A nanobody against the cytoplasmic domain of a cation efflux protein

The surface our binder covers is made of two helices and the loops beside them, a patch that mixes aliphatic side chains with charged and polar ones. It belongs to a cation efflux protein cytoplasmic domain-containing protein from Bacillota, and the sequence here may be just one domain of that protein.

Here is the target: MDPIITDDEEVNRLKKMTEEIVTNIDQRFTIHDFRIVKGETHTNLIFDVVVPAELDVPATKLIHRIEKAIKAEDPNYYPVITVDKNYVSTCINETI

And here is the starting binder, a 125-residue nanobody: EVQLVESGGGLVEAGGSLRLSCVASGLTDLILYMAWFRQVPGQEREFVSHINVVTDDTYYADSVKGRFTISRDNAKNAMYLQMNELKPDDTAVYYCAALDLLTYYRTGRMTFQFWGQGTQVTVSS

Backbone model:
């Protein structure tokens, strides 16, 4: 069996699951650069979560909630999460 | 397992104010929403207000909007309901409720799963 075909199906399923968990926290949150790294017994889910800069959301607390939710769905998945801010004022004419 | 304990109920004259408190304990790190509901005996439980504990976004029932304010103290795992301009129609048992992220994700519905025992609010004319 070609591992690339299996990985594509698994990546898409896991990305969808992760997007749903994150958007259920807040519909303004998005994920980016989602990928997986498979080991023999564990699979890392590597992604960025982008939150609106105007929200004062503690990154550590957000990361912990997402990690715990993913681990509860399947303990074999280990999230590696970076939280980034979406800044509106740094780009002229991008949103007007 | 999440335990919720309400306090601050009592007897107050119409036009007065009360502040309700709810303290959460146990496995609280997945709580996503906390809410206030109220119930008059023989009637269905009525939604009052909720707050998203990650973003602090708030929502109010029309019957209390402008009079009631929900807020939260993250350090104390506490939620509050400031009730101003109280009316006799606000007389009820007030319940604190909580919903965790996993249940919300799995059901797609805001169906609160943890409940306190309630605190009585009585508004006299």
């Amino acid at each position: 069996m070609d591992p690339i075909i299996t990985d594509d199906e698994e990546v898409n399923r896991l990305k969808k699951m992760t997007e749903e968990i994150v958007t259920n926290i807040d519909q303004r949150f998005t994920i980016h650069d989602f990928r997986i790294v498979k080991g023999e017994t564990h699979t890392n889910l590597i992604f960025d979560v982008v939150v609106p800069a105007e929200l004062d959301v503690p990154a550590t607390k957000l990361i912990h909630r997402i990690e715990k939710a993913i681990k509860a769905e399947d303990p074999n998945y280990y999230p590696v999460i970076t939280v980034d801010k979406n800044y509106v004022s740094t780009c002229i004419n991008e949103t007007i | 397992e999440v335990q919720l304990v309400e306090s601050g109920g009592g007897l107050v004259e119409a036009g007065g104010s009360l502040r309700l408190s709810c303290v959460a304990s146990g496995l609280t790190d997945l709580i996503l929403y906390m809410a206030w509901f109220r119930q008059v005996p023989g009637q269905e439980r009525e939604f009052v207000s909720h707050i998203n504990v990650v973003t602090d976004d708030t929502y109010y029932a029309d019957s209390v909007k402008g009079r009631f304010t929900i807020s939260r103290d993250n350090a104390k795992n506490a939620m509050y309901l400031q009730m101003n301009e109280l009316k006799p129609d606000d007389t009820a048992v007030y319940y604190c409720a909580a919903l965790d992220l996993l249940t919300y994700y799995r059901t797609g519905r805001m169906t609160f799963q943890f409940w306190g025992q309630g605190t009585q609010v009585t508004v006299s004319s």

Numbering runs sequentially along each chain, with no antibody scheme. Nothing here is measured: the structures are computed, and every statement about binding is inferred from them. Substitutions always belong to the binder, and each mutant is built on and compared with the baseline, the best design so far.

We begin in CDR2 with p.Val54Trp + p.Thr55Gln. Val54 rests against the target's Ile25 and Arg65, and Thr55 against its Asp26 and Phe29. With this pair installed, the nanobody is predicted to be a far inferior binder. No reliable pose emerges. Both side chains grow, so crowding is plausible, though we cannot single out either.

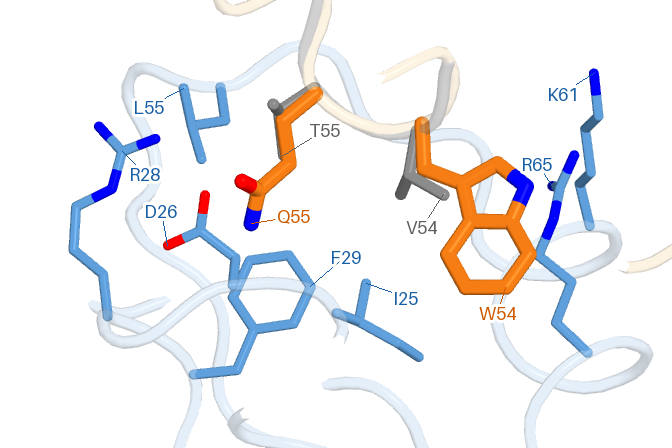
Close-up of p.Val54Trp + p.Thr55Gln laid onto the baseline pose near target Ile25, Asp26, Phe29 and Arg65, with old side chains gray, new ones orange and target residues blue. Each close-up shows one of several predicted models, with close polar atoms joined by dashes; the text follows the consensus of the predictions, so the two can differ.

Now take p.Asn52Ser + p.Arg106Ser. Asn52, in CDR2, hydrogen-bonds to the backbone of target Ile25, while Arg106, in CDR3, forms a salt bridge with target Glu73. If these are applied, predicted binding goes down sharply. The complex has no trustworthy arrangement. Serine may be too short to replace either polar link.

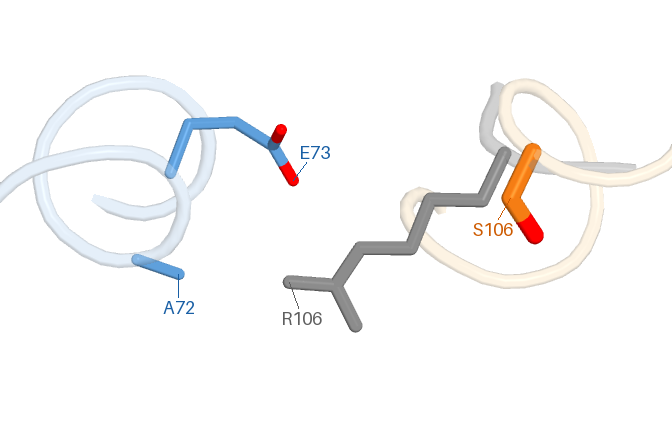
The p.Arg106Ser substitution, laid onto the baseline pose beside target Ala72 and Glu73.

Next comes p.Asp57Asn + p.Tyr105Gln. Asp57, in CDR2, pairs with target Arg28 while lying near the like charge of target Asp26; Tyr105, in CDR3, covers target Glu20, Ile21 and Glu73. In this mutant, modelled binding is diminished. Asn57 finds no lasting partner. Gln105 keeps target Ile21 and hydrogen-bonds to target Asn24, but the binder's Arg106 loses its salt bridge and its Leu101 leaves target Ala69. One new hydrogen bond apparently cannot cover those losses.

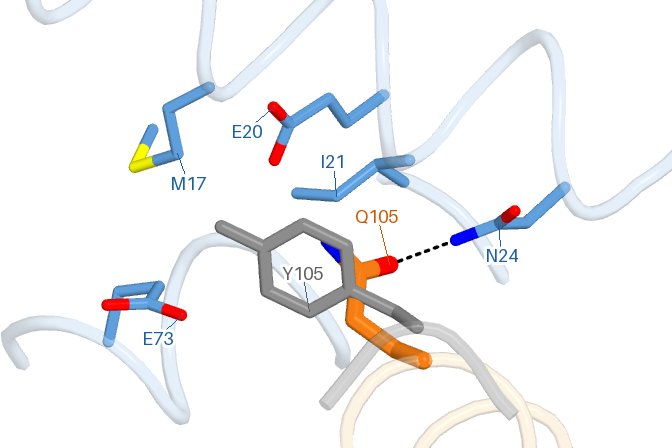
The p.Tyr105Gln substitution among target Glu20, Ile21, Asn24 and Glu73.

In p.Asn52Ser + p.Arg106Phe, we again replace the residues that bond to the target's Ile25 backbone and Glu73. Following this change, the binder is expected to bind much more weakly. Ser52 holds nothing steadily, and Phe106 merely leans on target Glu73. The binder's Val54 gains target Phe29 and its Tyr105 hydrogen-bonds to target Glu73, seemingly without compensating. Suspicion falls on Ser52, but position 106 has changed both times too.

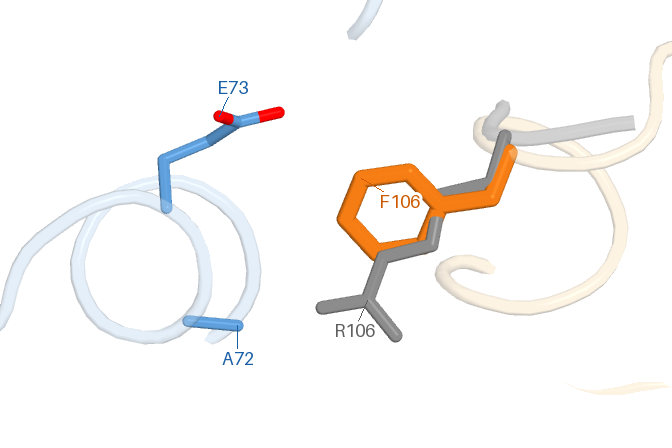
The p.Arg106Phe substitution next to target Ala72 and Glu73.

Consider p.Leu30Met + p.Tyr105Ile. Leu30, in CDR1, lies against target Arg65 and Lys68, and Tyr105 against target Glu20, Ile21 and Glu73. With both installed, the models give us a superior binder. Met30 keeps its neighbours and adds target Ala69, while Ile105 sits on target Glu20, Ile21 and Asn24. Flexible methionine and compact isoleucine may fit the helices more closely, though we cannot divide the credit. The binder's Leu101 loses target Ala69 and its Arg106 loses the salt bridge, so that bridge looks dispensable. This becomes the baseline.

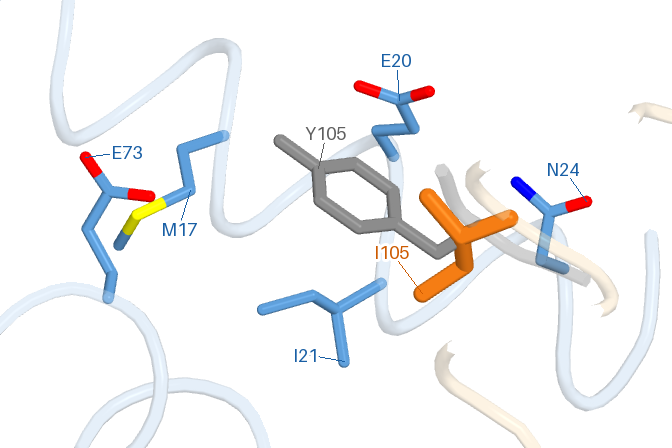
The p.Tyr105Ile substitution with target Glu20, Ile21, Asn24 and Glu73.

Now p.Val54Ile, on its own, where valine touches target Ile25 and Arg65. If it is applied, computed binding goes up. Ile54 retains both contacts and also reaches target Phe29, Lys61 and Leu62. The extra carbon probably fills a hydrophobic recess between the helices while preserving valine's branched shape. We carry Ile54 forward.

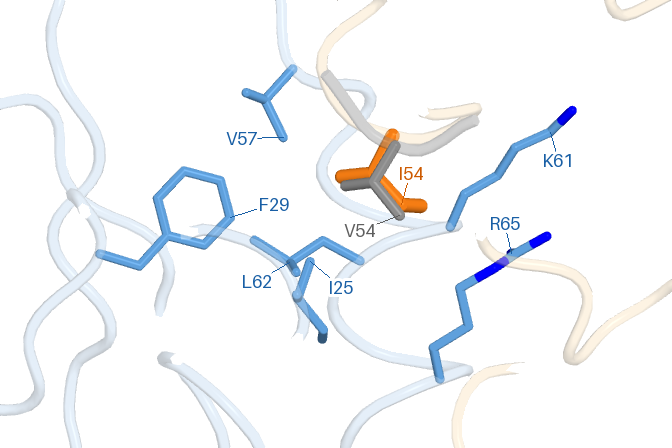
The p.Val54Ile substitution amid target Ile25, Phe29, Lys61, Leu62 and Arg65.

We turn to p.Asp29Tyr + p.Ile54Gln. Asp29, in CDR1, packs and hydrogen-bonds with target His64, makes a backbone hydrogen bond with target Arg65 and forms a salt bridge with target Lys68. Ile54 occupies the recess just described. For this mutant, predicted binding is greatly diminished. No dependable pose is found. Removing a charge pair and putting an amide among hydrophobic groups could each be costly.

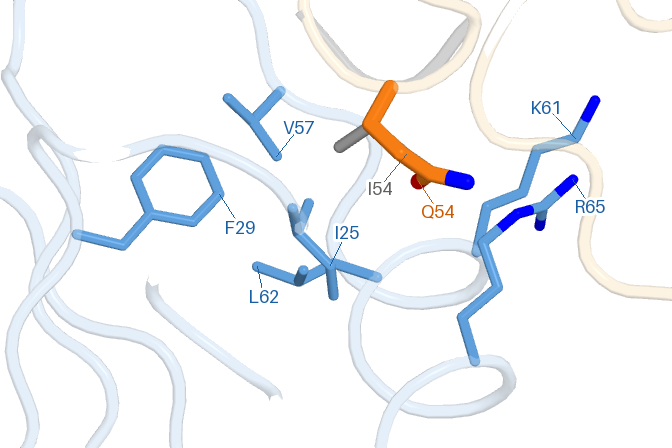
The p.Ile54Gln substitution, laid onto the baseline pose near target Ile25, Phe29, Leu62 and Arg65.

In p.Asn52Ile + p.Ile105Tyr, the outgoing asparagine bonds to the target's Ile25 backbone, and the outgoing isoleucine touches its Ile21 and Asn24. Following these substitutions, the binder is modelled as binding far more weakly. Its placement is uncertain. An isoleucine side chain cannot hydrogen-bond, which may matter at 52, but the returning tyrosine could contribute.

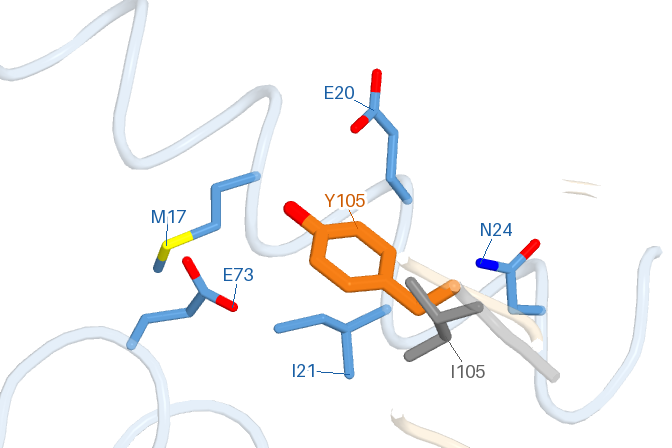
The p.Ile105Tyr substitution near target Glu20, Ile21, Asn24 and Glu73.

Next is p.Ile31Leu in CDR1, where isoleucine engages target Arg65 through a backbone hydrogen bond. With leucine installed, we have a roughly equivalent binder by prediction. The bond persists, as one might expect of a main-chain interaction, although the binder's Ile54 slips off target Phe29. The baseline keeps Ile31.

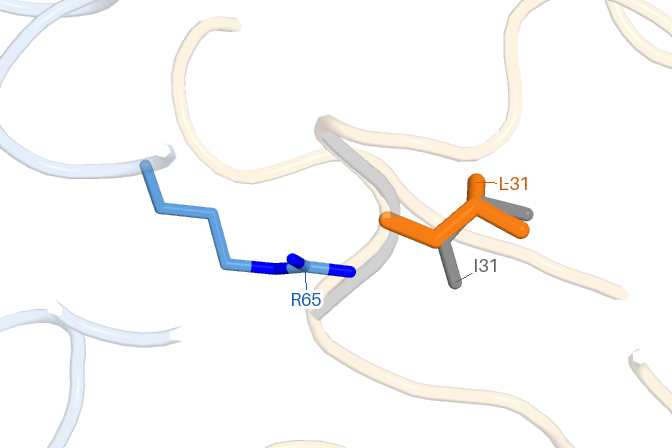
The p.Ile31Leu substitution beside target Arg65.

Now comes p.Ile31Leu + p.Tyr104Leu. Ile31 has that same bond to target Arg65, and Tyr104, in CDR3, rests on target Asn24. If both are applied, predicted binding goes up. Each leucine keeps its predecessor's contact. The binder's Ile54 again leaves target Phe29, and its framework Arg72 is no longer close to the like charge of target Lys61. Since Leu31 alone changes little, Leu104 probably supplies the gain, alone or in combination, though the contacts do not clearly explain it. Both enter the baseline.

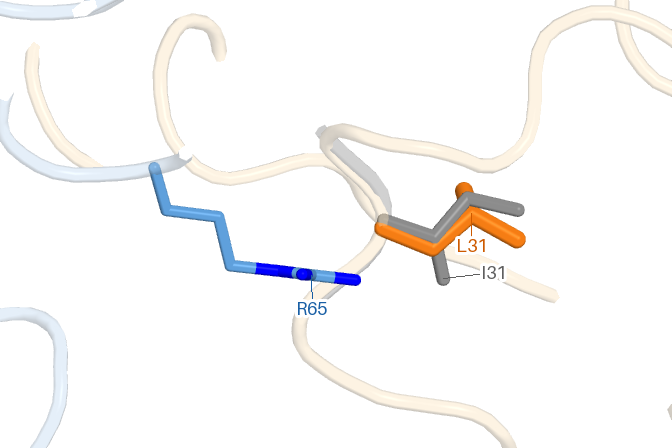
The p.Ile31Leu substitution in the double mutant, with target Arg65.

Take p.Asp57Thr, at the aspartate that pairs with target Arg28 and sits near target Asp26. In this mutant, computed binding is essentially preserved. Thr57 hydrogen-bonds to target Arg28, and the binder's Thr55 gains a hydrogen bond to target Asp26. Giving up an attraction and a repulsion together may roughly balance. Asp57 stays.

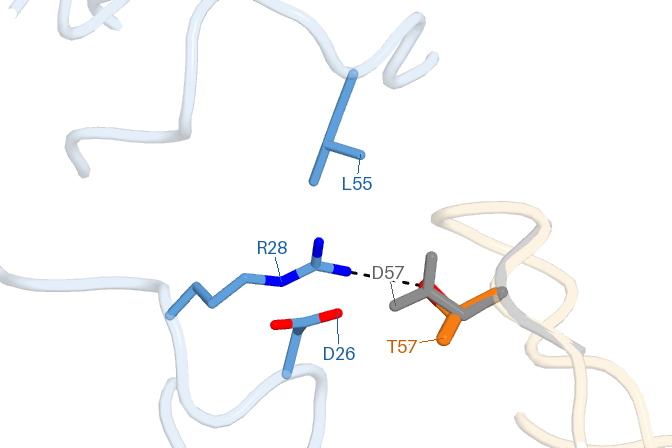
The p.Asp57Thr substitution near target Asp26, Arg28 and Leu55.

With p.Asp29Tyr + p.Ile105Ser, we alter the aspartate that engages target His64, Arg65 and Lys68, and the isoleucine on target Ile21 and Asn24. Following this, the binder is expected to bind much more weakly. Tyr29 keeps the backbone bond and leans on target Lys68, without the salt bridge or the histidine contacts. Ser105 hydrogen-bonds to target Asn24 but abandons Ile21. The binder's Met30, Ile54 and Thr55 each shed a contact too, suggesting a general loosening.

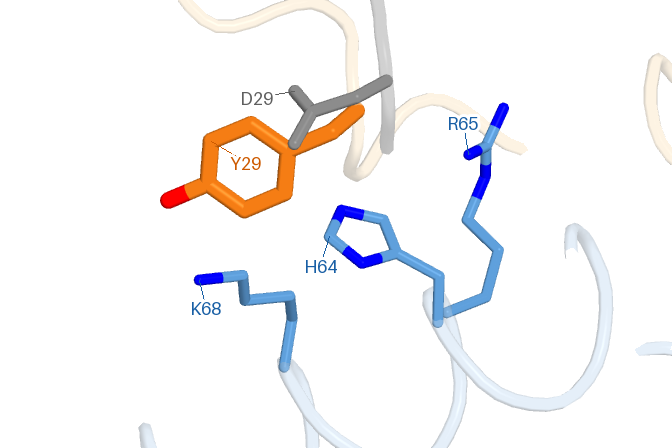
The p.Asp29Tyr substitution facing target His64, Arg65 and Lys68.

Then there is p.Asp29Leu + p.Ile54Thr. Asp29 holds the same polar network, and Ile54 touches target Ile25, Lys61, Leu62 and Arg65. With these installed, the predicted result is a far inferior binder. The models settle on no credible pose. Leucine has no charge to offer target Lys68, and threonine is smaller and more polar than isoleucine; either could be responsible.

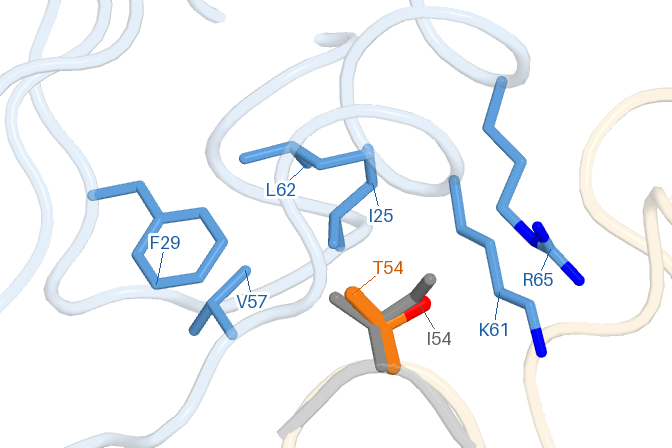
The p.Ile54Thr substitution, laid onto the baseline pose among target Ile25, Lys61, Leu62 and Arg65.

Consider p.Asn52Tyr + p.Leu101Ser. Asn52 bonds to the target's Ile25 backbone, and Leu101, in CDR3, spans both helices at target Asn24, Ile25 and Arg65. If the pair is applied, modelled binding drops steeply. There is no reliable complex to inspect. Serine would probably leave a gap where leucine sits, and tyrosine is unlikely to reproduce asparagine's bonding geometry.

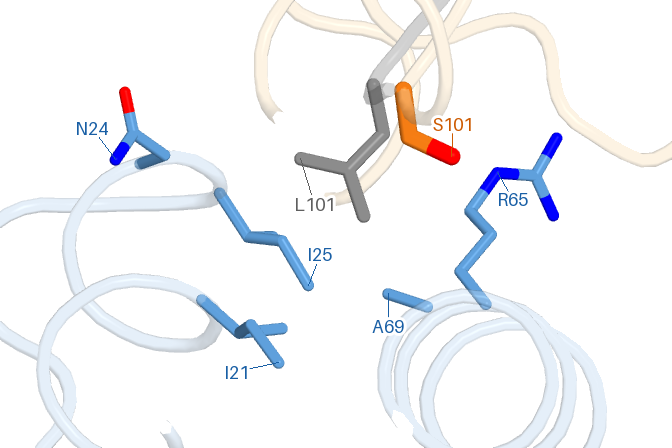
The p.Leu101Ser substitution, laid onto the baseline pose near target Asn24, Ile25 and Arg65.

Now p.Met30Leu + p.Ile105Tyr restores two starting residues. Met30 currently touches target Arg65 and Lys68, and Ile105 touches target Ile21 and Asn24. For this mutant, predicted binding is diminished. Leu30 contacts target Lys68 and Ala69 but misses Arg65, and Tyr105 returns to target Glu20, Ile21 and Glu73. Despite some added packing elsewhere, the binder's Arg72 again approaches target Lys61. This supports the methionine and isoleucine as a pair, without separating them.

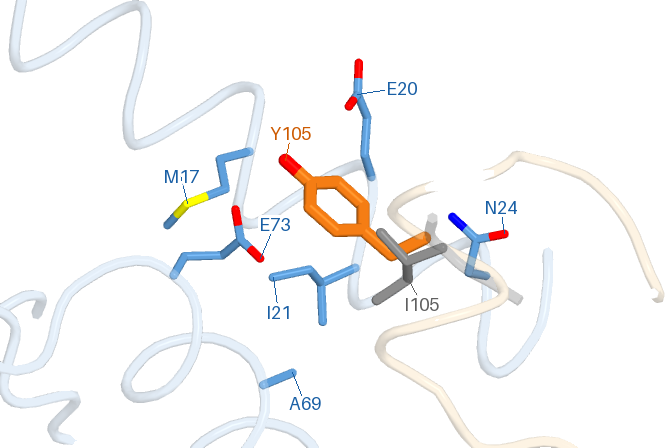
The p.Ile105Tyr substitution with target Glu20, Ile21, Asn24 and Glu73.

Next, p.Leu104Pro replaces the leucine resting on target Asn24. Following it, the binder is computed to bind far more weakly. Proline only grazes that asparagine. A few contacts appear elsewhere, but CDR1 loses packing on target His64 and Arg65, along with Leu31's backbone bond. Proline restricts the main chain, so it may reshape CDR3 and disturb how the other loops sit.

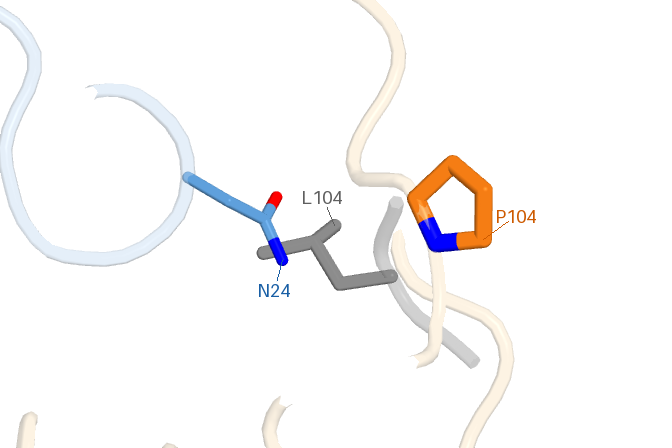
The p.Leu104Pro substitution beside target Asn24, with the earlier binder laid onto the new pose.

With p.Asn52Phe, we change only the residue that hydrogen-bonds to the target's Ile25 backbone. Once it is installed, the nanobody is predicted to be a far inferior binder. No convincing pose remains, and here the position is isolated. Since small serine also features in poor mutants, bulk is unlikely to be the whole story; the amide's hydrogen bond is the likelier common thread.

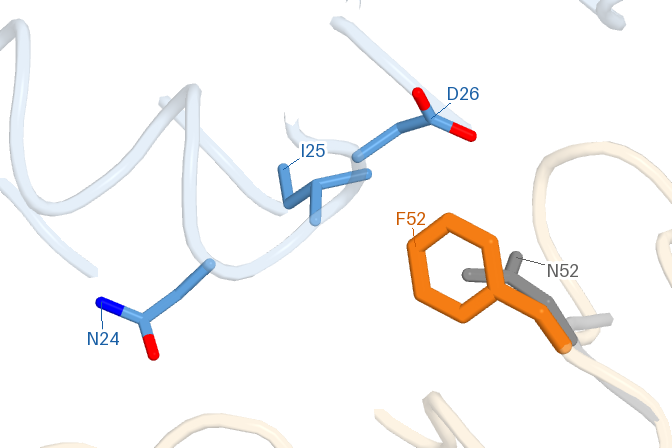
The p.Asn52Phe substitution, laid onto the baseline pose by target Asn24, Ile25 and Asp26.

Back in CDR1, take p.Asp29Ser + p.Leu31Glu. Asp29 engages target His64, Arg65 and Lys68, and Leu31 has its backbone bond to target Arg65. If these are applied, expected binding goes down a long way. Glu31 forms a salt bridge with that arginine, but Ser29 scarcely reaches target Lys68 and the pose shifts. CDR3 gains contacts while the binder's Met30 and Leu32 lose theirs. A new charge pair apparently cannot replace the original seating of CDR1.

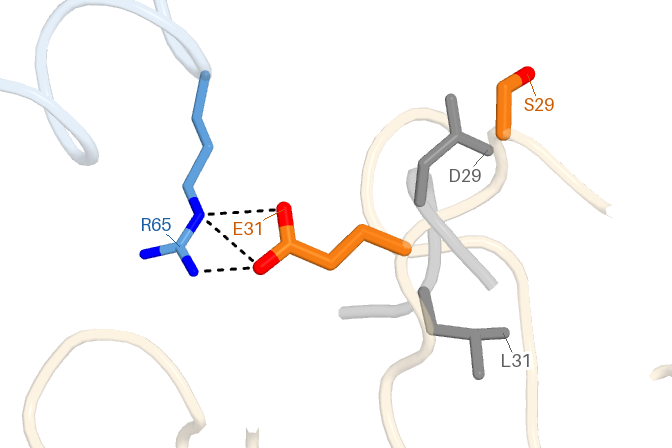
The p.Asp29Ser + p.Leu31Glu substitutions near target Arg65, with the earlier binder laid onto the new pose.

Now consider p.Met30Leu + p.Leu31Ile. Met30 lies on target Arg65 and Lys68, and Leu31 makes the backbone bond to that arginine. In this mutant, modelled binding is greatly diminished. Ile31 keeps the bond, Leu30 trades target Arg65 for Ala69, and the binder's Arg72 nears target Lys61. Both reversions to Leu30 lose the arginine contact, which points toward methionine, but such modest differences do not explain so large a fall.

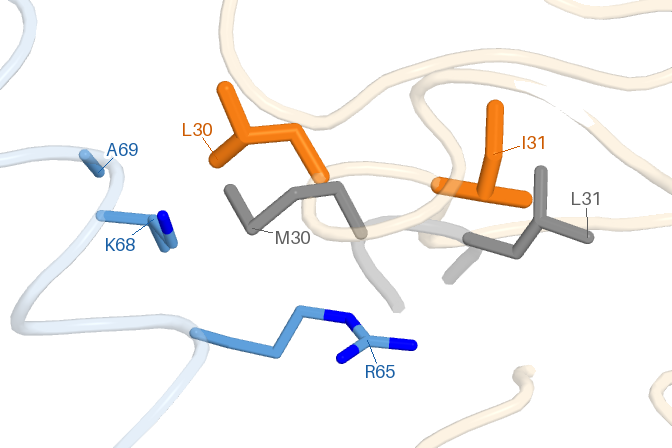
The p.Met30Leu + p.Leu31Ile substitutions with target Arg65, Lys68 and Ala69.

The best design overall is therefore p.Leu30Met + p.Ile31Leu + p.Val54Ile + p.Tyr104Leu + p.Tyr105Ile. It is predicted to bind far better than the starting nanobody, with a confidently modelled interface.

Its sequence is: EVQLVESGGGLVEAGGSLRLSCVASGLTDMLLYMAWFRQVPGQEREFVSHINVITDDTYYADSVKGRFTISRDNAKNAMYLQMNELKPDDTAVYYCAALDLLTLIRTGRMTFQFWGQGTQVTVSS

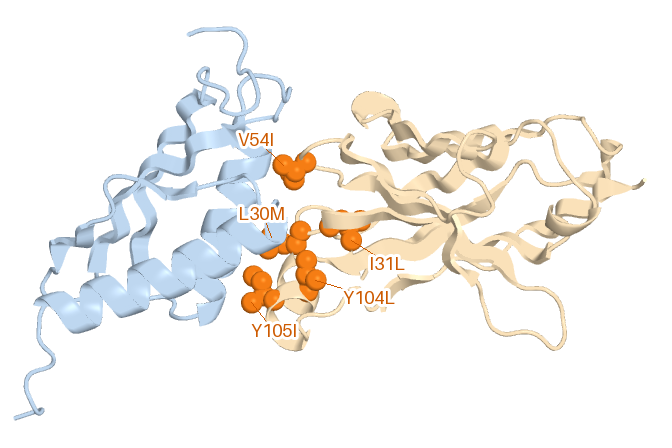
The whole final complex, with the target pale blue, the binder pale orange and side chains that differ from the start as orange spheres.

So what does this target want from a binder? The predictions favor aliphatic packing around its Ile25 and Arg65. On the binder, that means isoleucine at 54, the clearest single gain, supported by leucines at 32, 101 and 102. They favor leucine at 104 and isoleucine at 105 over tyrosines along the target's Ile21 and Asn24, and methionine at 30 against its Arg65 and Lys68, although those substitutions come in pairs.

The predictions also favor keeping two polar anchors on the binder: Asn52 for the target's Ile25 backbone and, on the evidence of double mutants only, Asp29 for its His64 and Lys68. Binder position 57 accepts aspartate or threonine, and the salt bridge from binder Arg106 appears optional. What the models suggest avoiding is replacement of either anchor, proline at 104 and, less certainly, a very bulky or polar side chain at 54 or a small polar one at 101 or 105.